Biochemist: The site on LevR, a transcriptional regulatory protein from Eubacteriales, mixes hydrophobic and aromatic side chains with charges of both signs. How does a nanobody cover the greasy parts without burying an unpaired charge?

The target sequence is: MYRIFSKVAGHDQIKLINDSIVKNFSLTRVIDSLTILDSNKIIERIEDGINEFENNQKRKIPNDKKIALYVHLSCMVERLVRQAEIEEYTDLNLLIEEHQSEIKLIKNSFSVIEKSYSVQIPIAEIGYIYNIIYGPIQ

The starting nanobody is: DVQLQASGGGSVQAGGSLRLSCVASQNVFFMPQMGWYRQVPGSQRERVALISNVGTSYAGSVEGRFTISRDNAKNSIYLQMNNLKPEDSAVYYCRALLYRDYWGQGTQVTVSS

Computed backbone of the complex, before any changes:
Amino acid sequence: MYRIFSKVAGHDQIKLINDSIVKNFSLTRVIDSLTILDSNKIIERIEDGINEFENNQKRKIPNDKKIALYVHLSCMVERLVRQAEIEEYTDLNLLIEEHQSEIKLIKNSFSVIEKSYSVQIPIAEIGYIYNIIYGPIQ
Amino acid sequence: DVQLQASGGGSVQAGGSLRLSCVASQNVFFMPQMGWYRQVPGSQRERVALISNVGTSYAGSVEGRFTISRDNAKNSIYLQMNNLKPEDSAVYYCRALLYRDYWGQGTQVTVSS
Repeated sequence: MYRIFSKVAGHDQIKLINDSIVKNFSLTRVIDSLTILDSNKIIERIEDGINEFENNQKRKIPNDKKIALYVHLSCMVERLVRQAEIEEYTDLNLLIEEHQSEIKLIKNSFSVIEKSYSVQIPIAEIGYIYNIIYGPIQ
Repeated sequence: DVQLQASGGGSVQAGGSLRLSCVASQNVFFMPQMGWYRQVPGSQRERVALISNVGTSYAGSVEGRFTISRDNAKNSIYLQMNNLKPEDSAVYYCRALLYRDYWGQGTQVTVSS
């Protein structure tokens, strides 16, 4: 948990962290329950992917979305290593048709994860990443 | 570790309604998919309904009759089942996906003619 805060924390974002302490308590349980992955390594690889994405879009991902990305991507990589990837995404063809450039950017930005863990992120999983980055936080 | 507790099953006549509930032991807000599956003895578990951050989907046999919903404040998902038919009789399992699949113990639904 503290490593995630150090990746996203700033003086303005300390107020967001206070509002999300309950959410981060749940995030800590999720990250600490990873059974295959080294949590230090996965956090660093996710940071590399987020930085690549932000550099190519020239805009920062909001910090609440970054927190969600760290948890989601940690869980996703463990799913991929376990060969239990998400295969279903509602209206996947529409996502592909309307948002090709965002999908390509996501795939390319997180290729460091694919290389580091010898996995491929399937298009349905990219769809969930797309929703975290571009959708509302639910 | 995520624990799921399903409830709300029972016996009902054809045309009736039931509402299934599934309570998770952890925050469902971060689970990319949750859903309901059903199984009759001797068959594989089949998907009934899914809910995710992108929306809902249903098996064709239940579309228009069943509605899945999620209440993040109660760490729960629900399945409202209307216009029940005898072929809807099964054990219904809730599922949550996080870093792996988690399954509830199931709740029996029996629909009589």

Structural biologist: Every structure and effect here comes from comparing computed models of the interface, not from measurement. Initially, the binder's CDR1 and CDR2 gather around target Tyr128, while CDR3 lies along target Cys75, Glu78 and Arg79. Each round is judged against the reference, the best design so far.

Biochemist: What comes of serine 52 to methionine in CDR2, with leucine 97 to phenylalanine and leucine 98 to aspartate in CDR3?

Structural biologist: A large predicted loss. In the reference, Ser52 rests on target Tyr128, Leu97 on target Arg79 and Ile86, and Leu98 on target Val30 and Cys75. The variant cannot be placed reliably, and no single edit can take the blame.

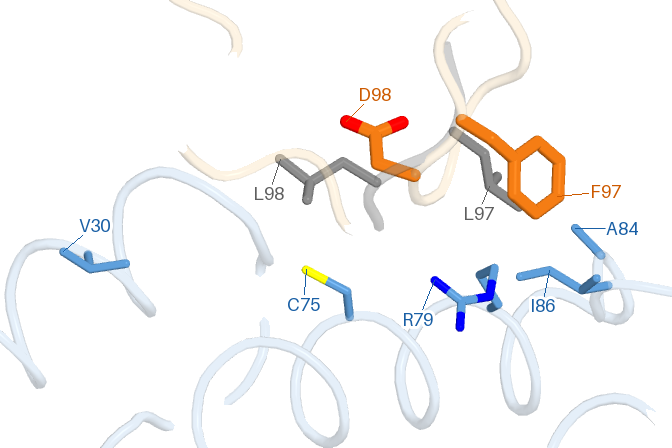
Leucine 98 to aspartate and leucine 97 to phenylalanine, with old side chains gray, new ones orange, and target residues including Cys75, Arg79 and Ile86 blue. Each close-up shows one of several predicted models, with close polar atoms joined by dashes; the discussion ignores those that don't recur across predictions.

Biochemist: And serine 52 to arginine alone?

Structural biologist: Predicted affinity decreases sharply. No dependable complex emerges, but the space beside target Tyr128 may be too tight for a long, charged side chain.

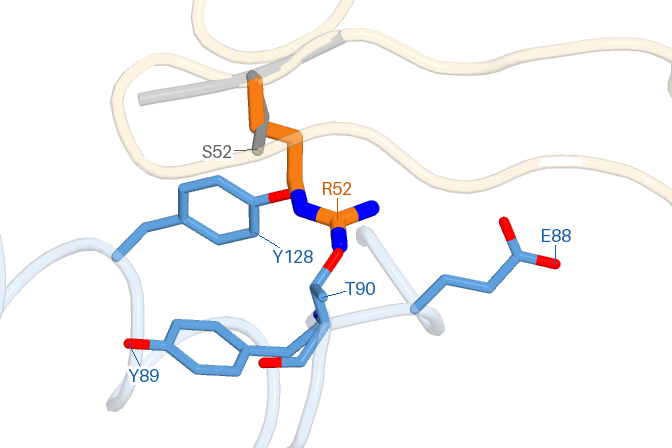
Serine 52 to arginine, overlaid on the reference pose near target Glu88 and Tyr128.

Biochemist: What about leucine 97 to phenylalanine by itself?

Structural biologist: It is expected to hurt. The new contacts are uncertain, though a rigid ring may fit poorly where leucine meets target Arg79 and Ile86.

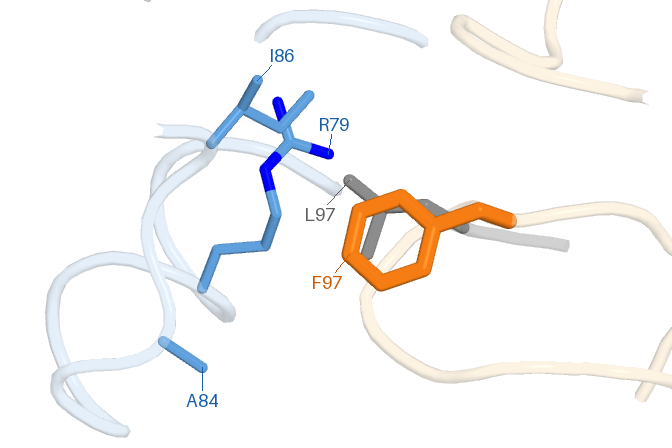
Leucine 97 to phenylalanine beside target Arg79, Ala84 and Ile86.

Biochemist: Suppose CDR1 takes asparagine 27 to serine and proline 32 to leucine, alongside leucine 98 to isoleucine.

Structural biologist: The predicted effect is negative, and the placement is unclear. Asn27 only grazes target Ser26, whereas Pro32 nestles against target His72, Ile86 and Tyr128. Losing proline's rigidity or moving the branch at binder position 98 could disturb the packing, but this round cannot separate the edits.

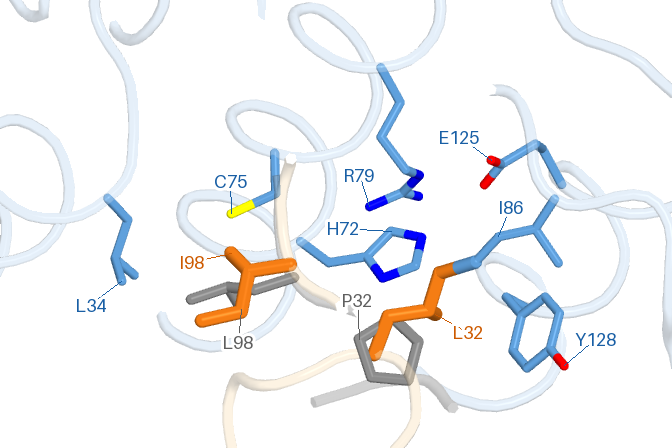
Proline 32 to leucine and leucine 98 to isoleucine near target His72, Cys75 and Tyr128.

Biochemist: How about leucine 97 to asparagine, leucine 98 to glutamate and arginine 100 to tryptophan, all in CDR3?

Structural biologist: They are expected to hurt badly, and give no trustworthy geometry. Replacing Arg100 removes a positive charge beside target Arg82, but also alters a packing contact. Glutamate may be costly to bury where Leu98 covers target Cys75.

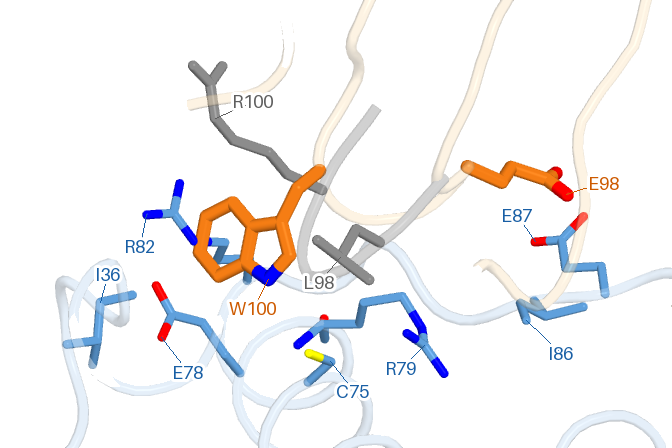
Arginine 100 to tryptophan and leucine 98 to glutamate, overlaid on the reference pose near target Cys75, Glu78 and Arg82.

Biochemist: What does tyrosine 99 to methionine do in that loop?

Structural biologist: The modelled interface improves, and this becomes the reference. Methionine keeps tyrosine's packing against target Ser33, Cys75 and Glu78, but gives up the hydrogen bond to the Ser33 backbone. Binder Phe29 and Leu98 also lose touch with target Ile137 and Val30, respectively. Those losses don't explain a gain; perhaps a flexible chain fits more easily.

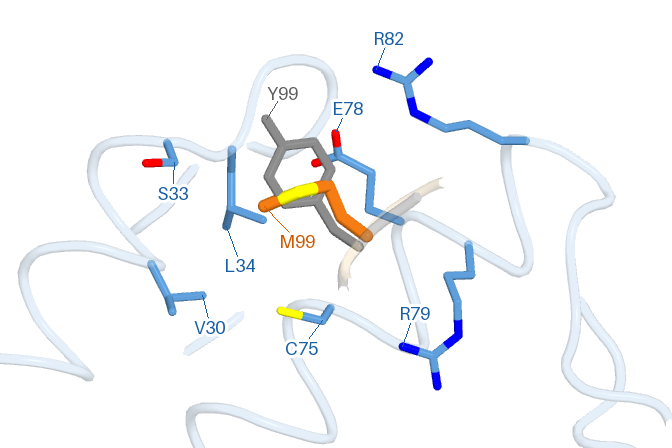
Tyrosine 99 to methionine among target Ser33, Cys75 and Glu78.

Biochemist: And glutamine 33 to glutamate, in CDR1?

Structural biologist: Predicted affinity decreases steeply. Gln33 hydrogen-bonds to target Tyr128 and the backbone of target Glu88. The variant's arrangement is unresolved, but glutamate lacks the amide's hydrogen-bond donor and may be repelled by Glu88.

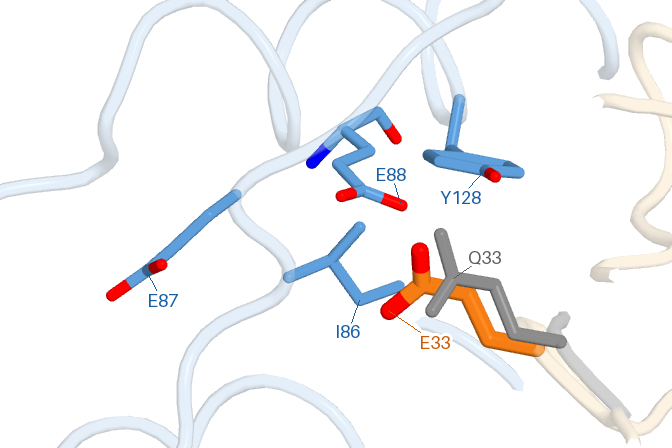
Glutamine 33 to glutamate, superimposed on the reference pose near target Glu88 and Tyr128.

Biochemist: What of the opposite charge, glutamine 33 to arginine?

Structural biologist: Also a large predicted loss, again without a credible complex. With both charges disfavored, I infer that this spot suits a neutral amide of modest size.

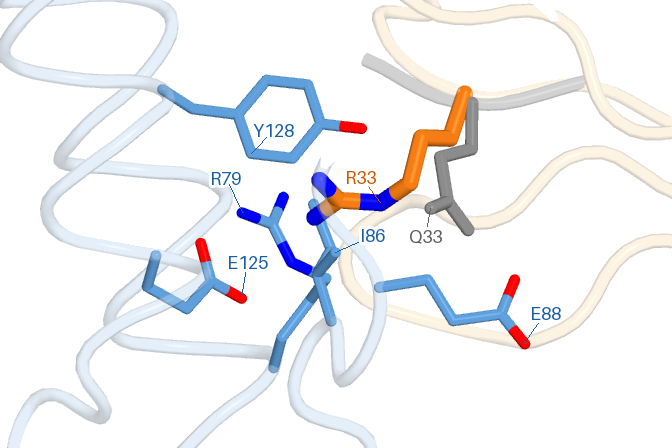
Glutamine 33 to arginine, superimposed on the reference pose near target Arg79, Glu88 and Tyr128.

Biochemist: How does asparagine 53 to aspartate fare in CDR2?

Structural biologist: The predicted effect is neutral, so the reference stays. Asparagine skims target Tyr128 and Asn131, and aspartate skims target Asn131 and Gln138. A charge this peripheral can probably stay hydrated.

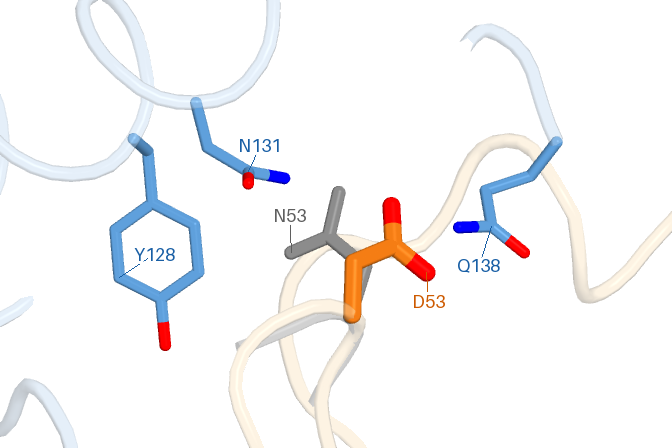
Asparagine 53 to aspartate near target Tyr128, Asn131 and Gln138.

Biochemist: And methionine 99 to glutamine?

Structural biologist: Predicted affinity increases, and the edit is carried forward. Gln99 still lies against target Cys75 and Glu78, adding a hydrogen bond to the backbone of target Leu34 and a backbone-to-backbone bond with target Arg79. An amide plausibly satisfies backbone groups that methionine cannot. The nanobody also shifts: its Phe29 leaves target Gln138 for Leu16, Ile17 and Ser20, and its Gln33 loses the bond to target Glu88.

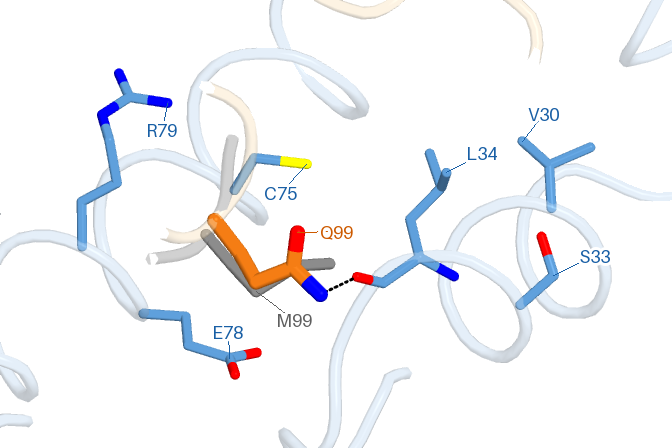
Methionine 99 to glutamine among target Leu34, Cys75, Glu78 and Arg79.

Biochemist: What follows from valine 54 to glycine in CDR2?

Structural biologist: The modelled interface deteriorates greatly. Valine sits against target Tyr89, Tyr128 and Asn131, while glycine hardly reaches the surface, probably leaving those rings uncovered. The binder moves too, losing some contacts from its Phe29 and Phe30.

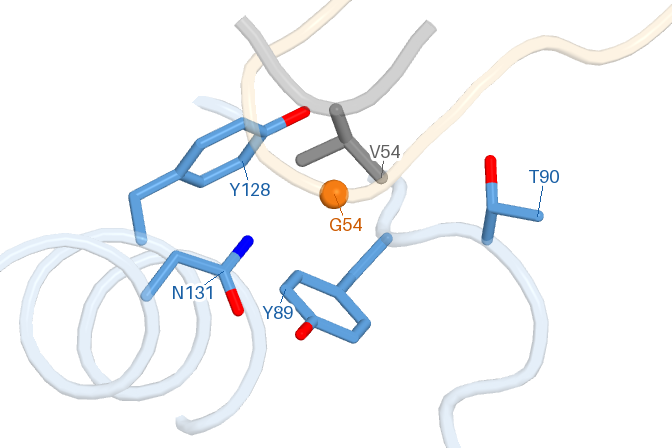
Valine 54 to glycine beside target Tyr89, Tyr128 and Asn131.

Biochemist: Take serine 57 to methionine in CDR2, with leucine 98 to aspartate and arginine 100 to aspartate.

Structural biologist: The predicted effect is strongly negative, with no reliable structure. The original residues touch target Tyr2, Cys75 and Arg82, respectively. Asp100 might in principle pair with target Arg82, but any benefit is outweighed. An acid at binder position 98 again accompanies a large loss, though never in isolation.

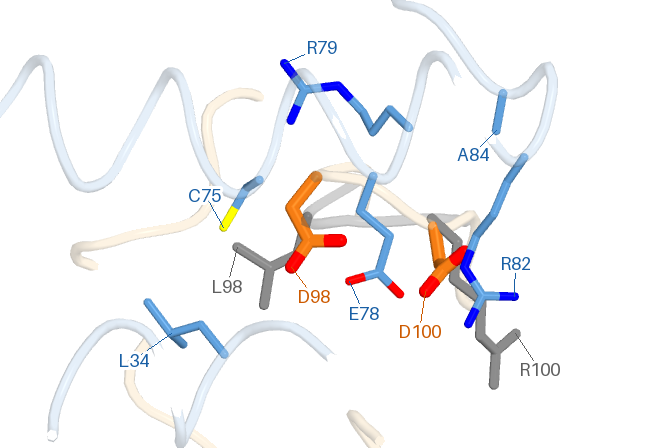
Leucine 98 to aspartate and arginine 100 to aspartate, overlaid on the reference pose near target Cys75 and Arg82.

Biochemist: What about glutamine 99 to glutamate?

Structural biologist: It is expected to hurt. The backbone bond to target Arg79 survives, but the bond to target Leu34 and the packing against target Cys75 disappear. The shape hardly changes, so the lost donor and the negative charge beside target Glu78 are the likely causes.

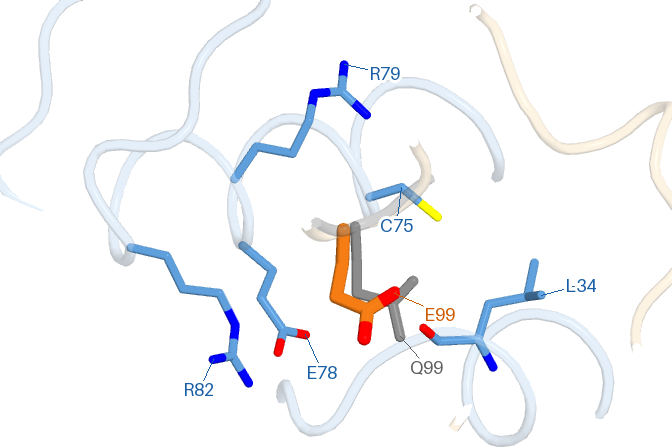
Glutamine 99 to glutamate near target Leu34, Glu78 and Arg79.

Biochemist: And proline 32 to aspartate, asparagine 53 to aspartate and glutamine 99 to tyrosine together?

Structural biologist: A large predicted loss, with the new contacts unknown. The edits endanger Pro32's packing and Gln99's bond to target Leu34. Asp53 makes little difference in its earlier round, but Asn53's backbone now bonds to target Asn131, so all three remain suspects.

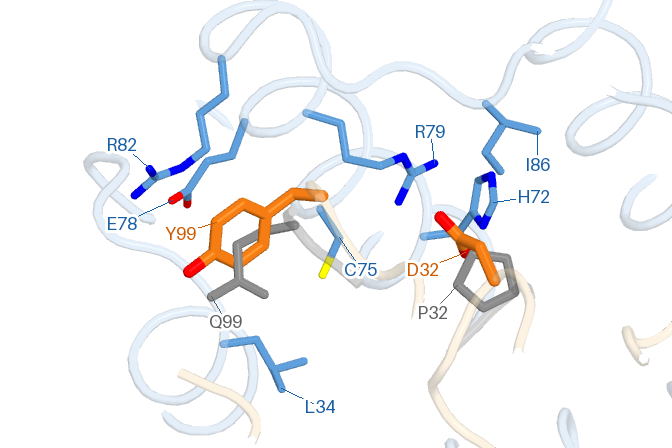
Glutamine 99 to tyrosine and proline 32 to aspartate, overlaid on the reference pose near target Leu34, His72 and Ile86.

Biochemist: What comes of phenylalanine 30 to isoleucine in CDR1, with leucine 97 to asparagine and leucine 98 to phenylalanine?

Structural biologist: Together they are expected to help, and all are kept. Phe98 retains leucine's contact with target Cys75 and backbone bond to target Arg79, and also reaches target Leu34. Ile30 merely brushes that leucine, whereas Phe30 covers it along with target Ile17, Val30 and Val71. Asn97 keeps target Ile86 but releases Arg79. As the binder resettles, its Gln33 gains target Ile86 and its Phe29 leaves the patch around target Ile17. The new ring may take over from the old one at Leu34, but the credit belongs to the combination.

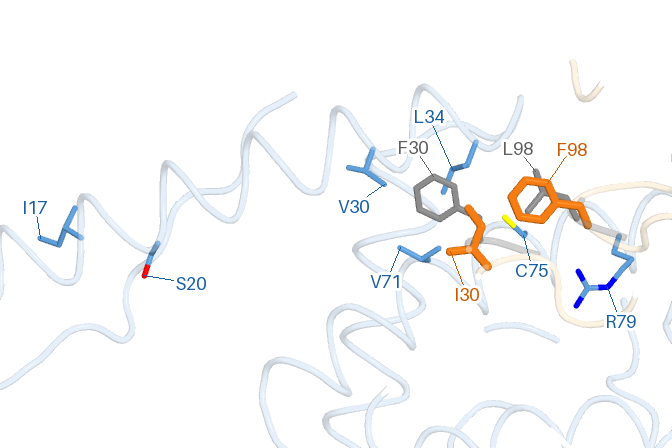
Leucine 98 to phenylalanine and phenylalanine 30 to isoleucine near target Ile17, Leu34 and Cys75.

Biochemist: Which design is best overall?

Structural biologist: That one, with Ile30, Asn97, Phe98 and Gln99. It shows a large predicted gain over the start, and its interface is modelled with confidence.

Its sequence is: DVQLQASGGGSVQAGGSLRLSCVASQNVFIMPQMGWYRQVPGSQRERVALISNVGTSYAGSVEGRFTISRDNAKNSIYLQMNNLKPEDSAVYYCRANFQRDYWGQGTQVTVSS

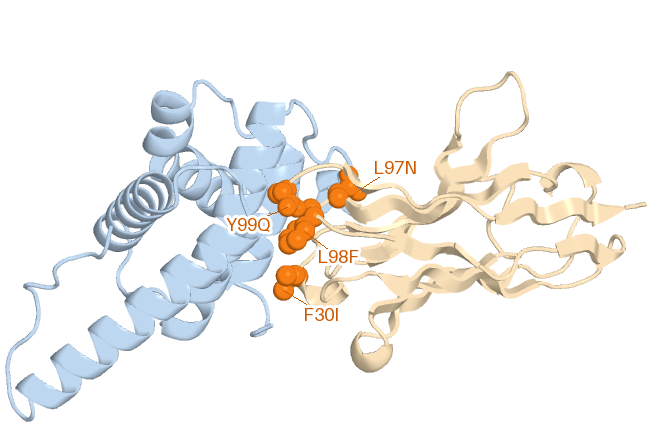
The whole final complex, with the target pale blue, the binder pale orange and side chains that differ from the start as orange spheres.

Biochemist: So what does this target want from a binder?

Structural biologist: In CDR3, the predictions favor a hydrophobic residue at 98 against target Leu34 and Cys75, and a neutral amide at 99 that bonds to the target backbone. Around target Tyr128, they favor the binder's neutral Gln33, small Ser52 and nonpolar Val54. Binder Pro32 on target His72 and Ile86, and the salt bridge from framework Arg47 to target Glu88, also persist, although neither is tested alone.

They argue against either charge at binder position 33, arginine at 52, glycine at 54, phenylalanine at 97, and acids at 99 and probably 98. Despite the target's many charges, the models prefer close packing and neutral hydrogen bonds at these positions.